The target was the acyl-coenzyme A thioesterase THEM4 from Actinomycetes.

Target sequence: MLAGWRQDPDVSRGVGATLPSHHSHCLGCGAENPHGHHLVVTRNAPDTVVATHTFDARHVGAPGIAHGGAVATVFDDLFGFLLYSIGDLAVTRKLDVEYLSPVLLGLEYTLQASIAERAGRKIHMAATLQASDGALVARSGALFVTVDFEHFKGPGRPS

Starting minibinder sequence: QRPPDLSIDEFRKLAKEKRKNGTWTDEDLEAVDIMYERAKERGDEIAAYLLMKIRFANEEALR

Predicted structure:
């Protein structure tokens, strides 16, 4: 059962594993949301997650260019997957996005996010959006804050 | 008390302590799976969501 995942260090302990979506209708990763991004996220190191994403006509912000809010949605959703390394509930307190180059529709980008620092209830996270040639197109930082189970039972789960 | 009989909040705290102290075991992982199935059966999506976070976080504690 659990012993099998220790046979190959590349797939053990969740490294290389596809992580469960936040909800079937999540805007970022819900497979059943027709308006969503449908991110599929994997853990490629203990504190790092990755995904690929192609923005399409549903995500238009300007001709041929993804909406800045769509890019922000994808970053926020990706940061939420880092909670699989924390083992707790948390909500987004702050999200910042730096747009370095236009994010083009129809091109495949690579997303990577990692935990930068943990201090008490605060989790500082950082992420990048890279073009297929490795060029950094956008980057993001976030502050997530852990919350109690009873506090989380209300609406408004993170990402 | 046995881990699967704890409340979700009690288990969350225990899991954090065990991860910090390196005392997480295969029996604890089995308890998470039991609690997850119970949460799904009763429709408690928030508990199931939290238990999945705990499961993936504590897999690294088994060495």
């Amino acid at each position: 059962m659990l012993a099998g995942w220790r046979q190959d260090p590349d797939v053990s302990r969740g490294v290389g594993a596809t992580l469960p979506s936040h909800h079937s209708h999540c805007l970022g990763c819900g497979a059943e949301n027709p308006h969503g991004h449908h991110l599929v996220v994997t853990r490629n190191a203990p504190d790092t997650v990755v995904a690929t994403h192609t923005f399409d006509a549903r995500h238009v912000g300007a001709p041929g260019i993804a909406h800045g809010g769509a890019v922000a949605t994808v970053f926020d959703d990706l940061f939420g997957f880092l909670l699989y390394s924390i083992g707790d509930l948390a909500v987004t307190r702050k999200l910042d996005v730096e747009y370095l180059s236009p994010v083009l529709l129809g091109l495949e980008y690579t997303l990577q996010a990692s935990i930068a620092e943990r201090a008490g209830r605060k989790i500082h996270m950082a992420a990048t959006l890279q073009a297929s040639d490795g060029a950094l197109v956008a980057r993001s930082g976030a502050l997530f804050v852990t919350v109690d189970f009873e506090h989380f039972k209300g609406p408004g789960r993170p990402s | 008390q046995r881990p699967p009989d704890l409340s979700i909040d009690e288990f969350r705290k225990l899991a954090k302590e065990k991860r910090k102290n390196g005392t997480w075991t295969d029996e604890d992982l089995e308890a998470v799976d039991i609690m997850y199935e119970r949460a799904k059966e009763r429709g408690d999506e928030i508990a199931a969501y939290l238990l999945m976070k705990i499961r993936f976080a504590n897999e690294e504690a088994l060495r």

All structures were predicted, and all effects on binding were computed from them rather than measured.

## Design 1: I8V/E59A

In the I8V/E59A variant, the binder's predicted hold on the target was essentially unchanged. Valine at position 8, in helix 1, still lay against target F149, and alanine at position 59, in helix 3, still met target R13. Elsewhere, binder D9 reached target F149 and binder V32 reached target W5. The shorter side chains were tolerated together, but the starting sequence remained the baseline.

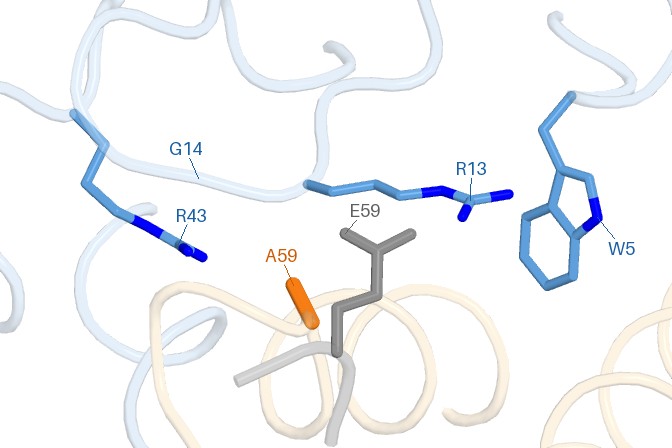
E59A with target W5, R13, G14 and R43, showing the old side chain in gray, the new one in orange and target residues in blue. The close-ups each come from a single predicted structure, whose polar contacts are dashed; a bond that most other predictions lack is treated as absent in the text.

## Design 2: R19S/I54Y

When edited by R19S/I54Y, the binder was predicted to bind less strongly. In the baseline, R19 of helix 1 hydrogen-bonded to the backbone of target I86, while I54 of helix 3 only grazed target G87. The variant could not be placed reliably on the target. Serine may have been too short to reach the backbone, or tyrosine too bulky for its surroundings, but the two effects could not be separated.

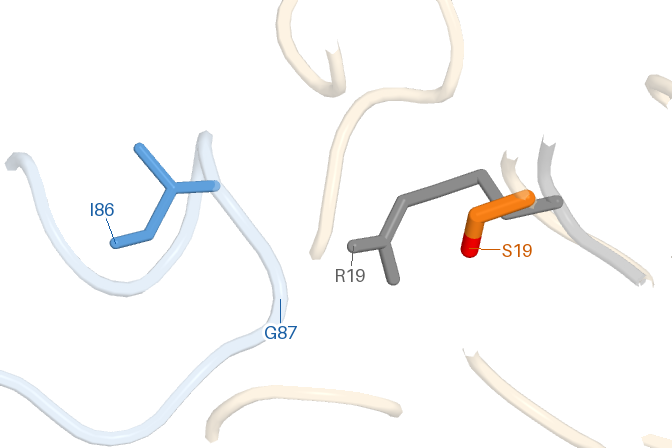
R19S beside target I86 and G87.

## Design 3: Y49F

Modelled binding after Y49F moved neither up nor down appreciably. The tyrosine, in helix 3, had rested against target H22, L89 and F152, and phenylalanine retained H22 and L89. Binder R19 also moved its hydrogen bond from the backbone of target I86 to that of S85. The ring thus appeared sufficient without its hydroxyl, although the substitution was not adopted.

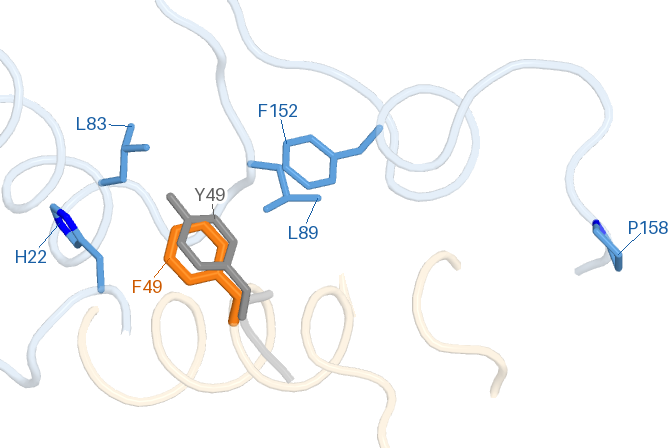
Y49F among target H22, L83, L89 and F152.

## Design 4: L29I/K53E

The L29I/K53E variant had a weaker predicted hold on the target. Binder L29, in helix 2, had no stable target contact, whereas K53, in helix 3, lay against target L83, Y84 and G87. No dependable pose emerged. Lysine can offer its hydrocarbon stem to such a surface, and a shorter, negatively charged glutamate plausibly suited it less well, though a contribution from L29I could not be excluded.

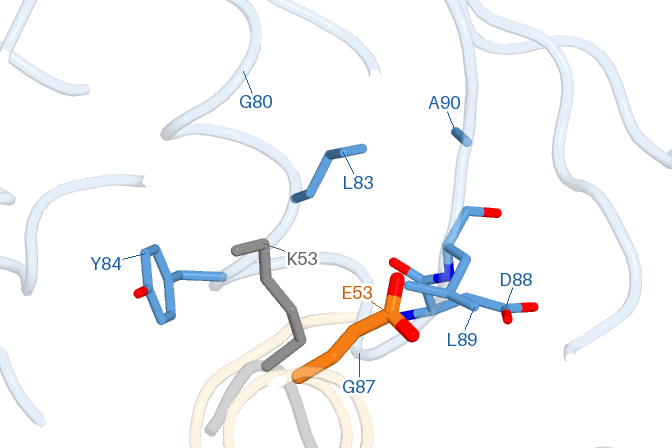
K53E overlaid on the baseline pose, with target L83, Y84, G87, D88 and L89.

## Design 5: L50R

With L50R, the binder was expected to bind less strongly than the baseline. The leucine, in helix 3, had been seated against target D88 and L89. Although arginine could in principle pair with that aspartate, the variant's placement was uncertain. The likely cost was that of putting a long, charged side chain where a compact nonpolar one had fitted.

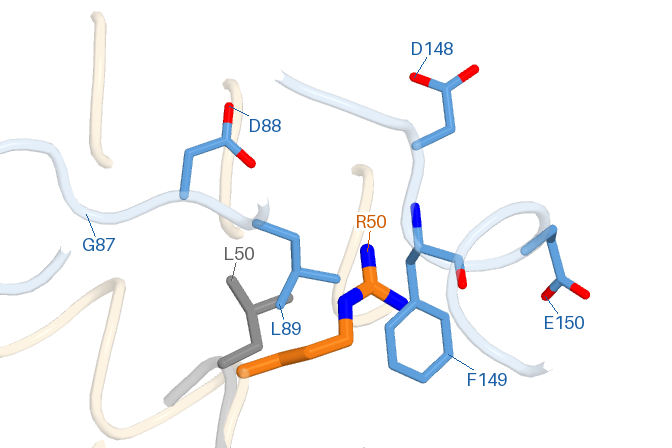
L50R superimposed on the baseline pose, near target D88, L89, D148 and F149.

## Design 6: I46W/K53W

According to the model, binding after I46W/K53W fell far below the baseline. Both substitutions altered the contact face of helix 3, where I46 had met target F149, F152 and K153, and binder K53 had met target L83, Y84 and G87. Tryptophan is largely nonpolar, so excess bulk at one or both sites was a reasonable explanation, but there was no trustworthy pose to confirm it.

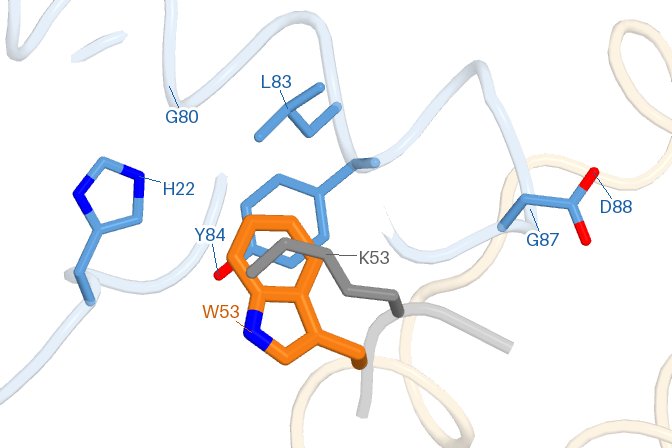
K53W with target H22, L83, Y84 and G87.

## Design 7: L62V

In the L62V variant, the computed hold on the target stayed about the same. This loop residue near the binder's C terminus had only brushed target R6, and valine made no persistent contact. Elsewhere, binder D9 gained a hydrogen bond to the backbone of target F149, while binder R19 lost its bond to target I86. Leucine's extra reach seemed to matter little, and the baseline was kept.

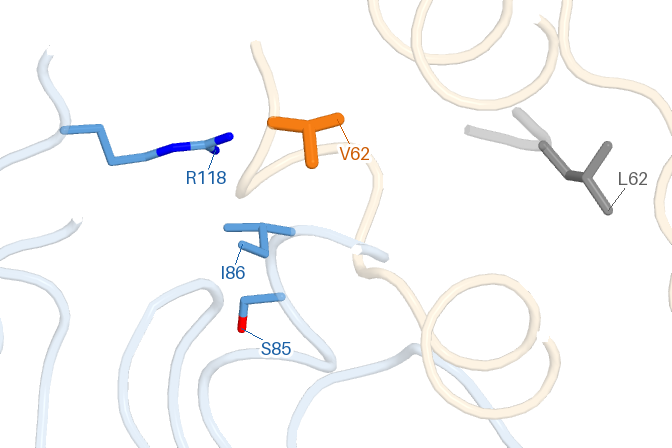
L62V with target S85, I86 and R118, the baseline binder overlaid on the new pose.

## Design 8: I54H/L62E

Once edited by I54H/L62E, the binder was predicted to bind less tightly. Both original residues were peripheral, with I54 skimming target G87 and L62 skimming target R6, and the variant had no well-defined pose. Such marginal contacts did not explain the loss. Position 54 had also changed in design 2, but neither design isolated it.

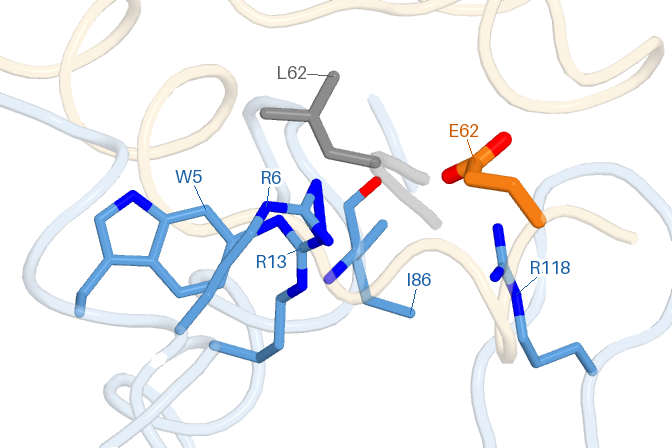
L62E placed on the baseline pose, with target W5, R6, R13, I86 and R118.

## Design 9: K16Y

Predicted binding moved downward after K16Y. In the baseline, this helix 1 lysine lay against target D88 and formed a salt bridge with it. The variant's contacts could not be established, but a neutral, rigid tyrosine cannot make that ion pair. Either the lost charge or the added ring may have been responsible.

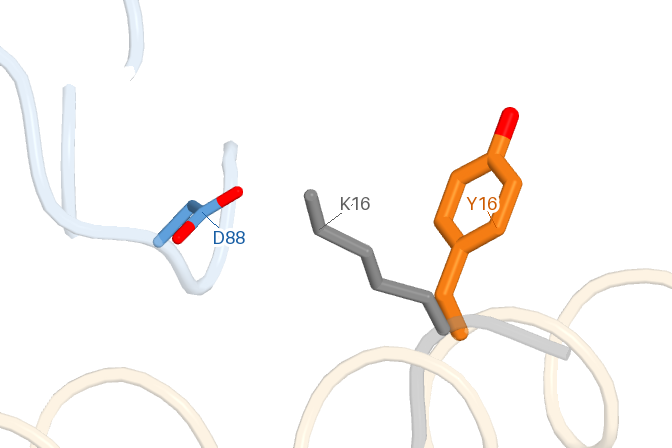
K16Y overlaid on the baseline pose beside target D88.

## Design 10: I46R/Y49F

The predicted hold of the I46R/Y49F variant was much weaker, and no reliable binding arrangement was found. Because Y49F alone had been neutral, the loss pointed mainly to I46R. Isoleucine had fitted against target F149, F152 and K153. Arginine presumably disturbed that nonpolar fit while bringing a positive charge close to the target lysine.

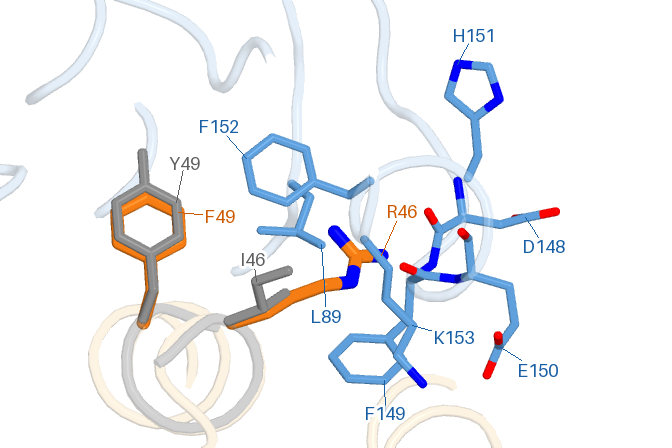
I46R/Y49F superimposed on the baseline pose, with target L89, F149, F152 and K153.

## Design 11: M52K

With M52K, the binder was expected to bind about as strongly as before. Methionine, in helix 3, had touched target P20. In a shifted pose, lysine also reached target W5 and Y84 and hydrogen-bonded to the backbone of S21, while binder R19 lost its bond to target I86. The added contacts brought no net benefit, perhaps because partly burying a charge offset them, and methionine was retained.

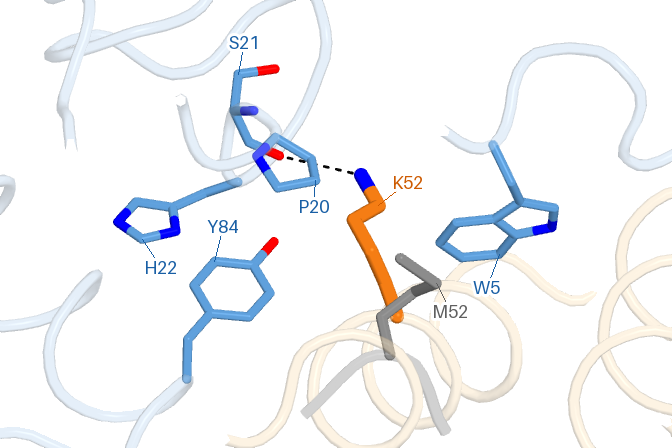
M52K among target W5, P20, S21, H22 and Y84.

## Design 12: R12K

In the model, binding after R12K rose above the baseline. Arginine, in helix 1, had formed salt bridges with target D88 and D148. Lysine preserved both, settled against D88 and added a hydrogen bond to the backbone of target V147. Nearby, binder D9 came into contact with target D148 and F149, hydrogen-bonding to the latter's backbone. The smaller cationic group may have let helix 1 sit more snugly on this acidic patch. R12K was carried forward as the new baseline.

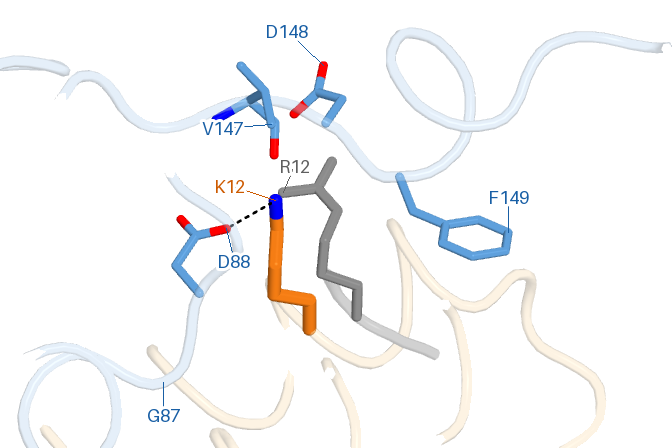
R12K with target D88, V147, D148 and F149.

## Design 13: E45S

In the E45S variant, the predicted hold was weaker than that of the R12K baseline. Binder E45, in helix 3, had made only glancing contact with target H23, and the variant could not be positioned with confidence. The contacts gave no clear explanation, although serine's lower helix propensity might have unsettled the start of helix 3.

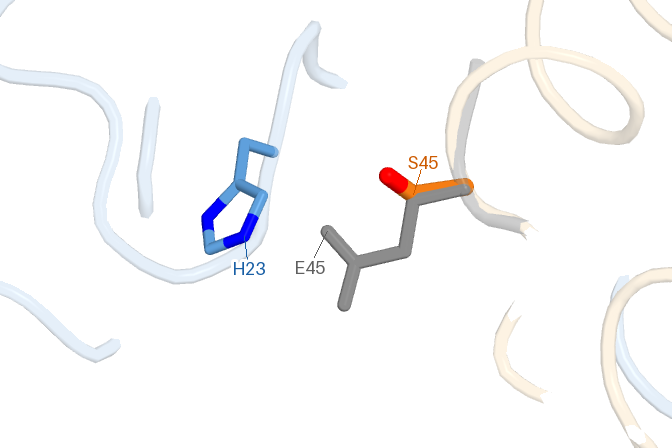
E45S placed on the baseline pose near target H23.

## Design 14: K53L/E59A

When edited by K53L/E59A, the binder was predicted to bind more strongly. Leucine kept the lysine's contacts with target L83, Y84 and G87 and added L89, whereas binder position 59 remained marginal. Binder K12 lost its hydrogen bond to target V147, and binder R19 switched from target I86 to S85.

K53L was the likelier contributor, although it was not tested alone. A medium-sized aliphatic residue suited this largely nonpolar site, an interpretation consistent with the poorer designs containing glutamate or tryptophan there. Both substitutions joined R12K in the baseline.

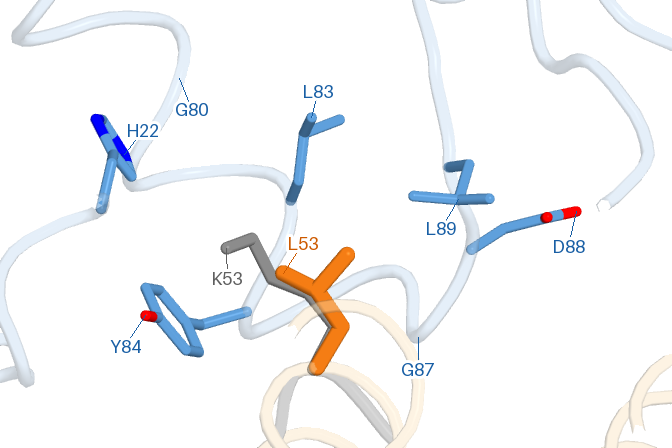
K53L among target L83, Y84, G87 and L89.

## Design 15: F56Y

Computed binding moved upward after F56Y, which was also carried forward. Like phenylalanine, this helix 3 tyrosine lay against target V11, L19, P20 and Y84, and its backbone hydrogen-bonded to target R43. It lost contact with target W5 and formed no new hydrogen bond, so the contacts did not account for the gain. The hydroxyl may simply have suited a partly exposed edge of the site.

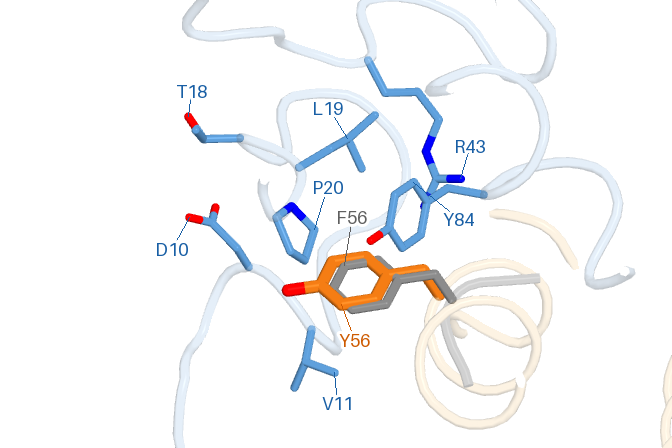
F56Y with target V11, L19, P20, R43 and Y84.

## Design 16: D9S

The D9S variant's modelled hold on the target was about the same. Aspartate, in helix 1, had contacted target D148 and F149 and hydrogen-bonded to the F149 backbone, at the price of lying near the negative charge of D148. Serine replaced these interactions with a hydrogen bond to target E150. Relief of repulsion may have balanced the lost contacts, and the baseline kept D9.

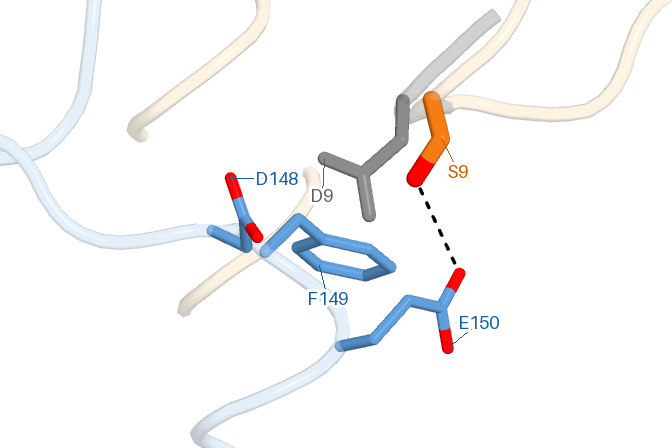
D9S beside target D148, F149 and E150.

## Design 17: I8L

With I8L, the binder was predicted to bind about as strongly as the baseline, which was retained. Leucine met target F149 as isoleucine had, and no other contact changed. Together with the valine in design 1, this suggested that the target ring accepted aliphatic partners with little regard for their branching.

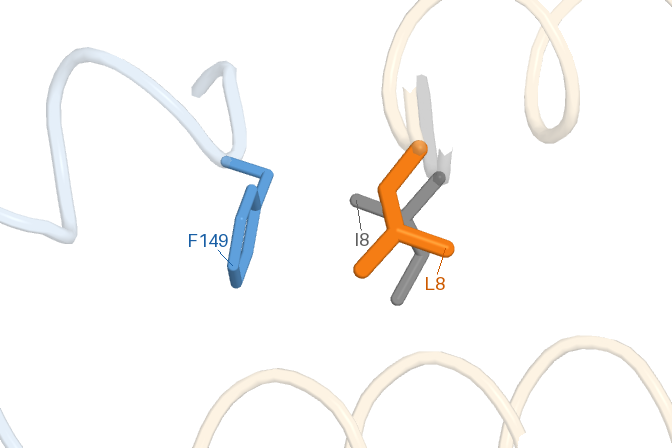
I8L next to target F149.

## Design 18: D26E/E60L

According to the model, binding increased after D26E/E60L. Position 26, in helix 2, had no lasting target contact with either side chain. In helix 3, E60 had scarcely reached target S12, whereas leucine nestled against target G14, R43, P46 and S85. Binder K16 meanwhile lost its salt bridge to target D88, and binder R19 its hydrogen bond to target S85. The new leucine contacts plausibly outweighed these losses, though an indirect effect of D26E remained possible. Both substitutions were kept.

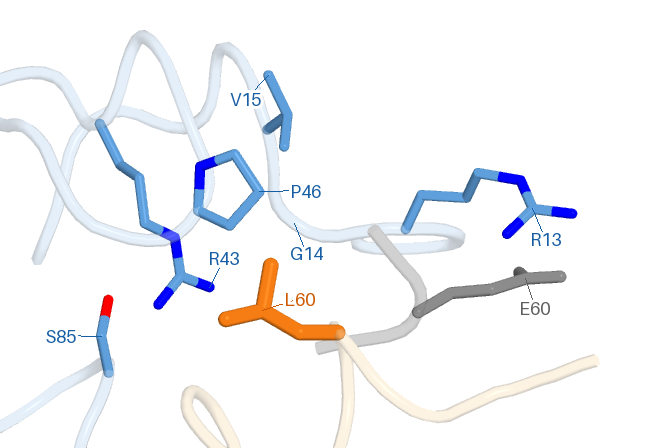
E60L with target G14, R43, P46 and S85, the preceding baseline overlaid on the new pose.

## The final design and the target's preferences

The best design overall was R12K/D26E/K53L/F56Y/E59A/E60L. Its interface was modelled with confidence, and its predicted binding was far better than that of the starting binder.

Final sequence: QRPPDLSIDEFKKLAKEKRKNGTWTEEDLEAVDIMYERAKERGDEIAAYLLMLIRYANALALR

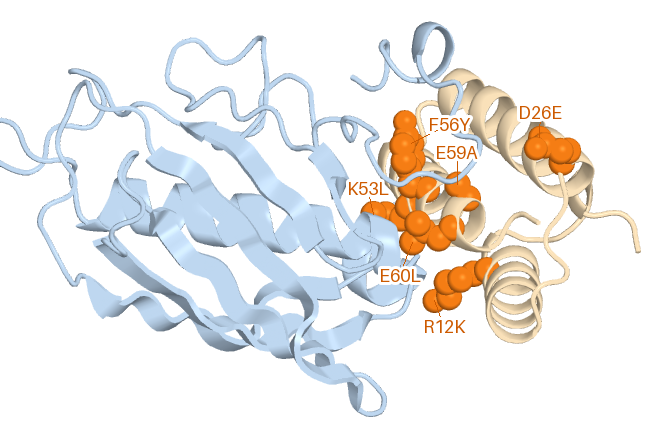
The final complex, with the target in pale blue, the binder in pale orange and the substituted side chains as orange spheres.

The predictions favored a largely nonpolar face on binder helix 3, with side chains sized to their sites. Aliphatic residues suited position 46 against target F149 and F152, position 50 against target L89 and F149, position 53 against target L83, Y84 and L89, and position 60 beside target R43 and P46. Either tyrosine or phenylalanine served at binder position 49, while tyrosine was preferred at 56, against target L19, P20 and Y84. Binder V32, D33, Y36, M52 and R55 completed the interface around target W5.

On helix 1, the predictions favored a positive charge facing target D88, with lysine preferred to arginine at position 12, and accepted any of the aliphatic residues tried at position 8. They disfavored arginine at binder positions 46 and 50, tyrosine at 16 and serine at 45. Designs with tryptophan at 46 and 53, glutamate at 53 or 62, serine at 19 or an aromatic ring at 54 also fared worse, although that evidence came only from paired substitutions.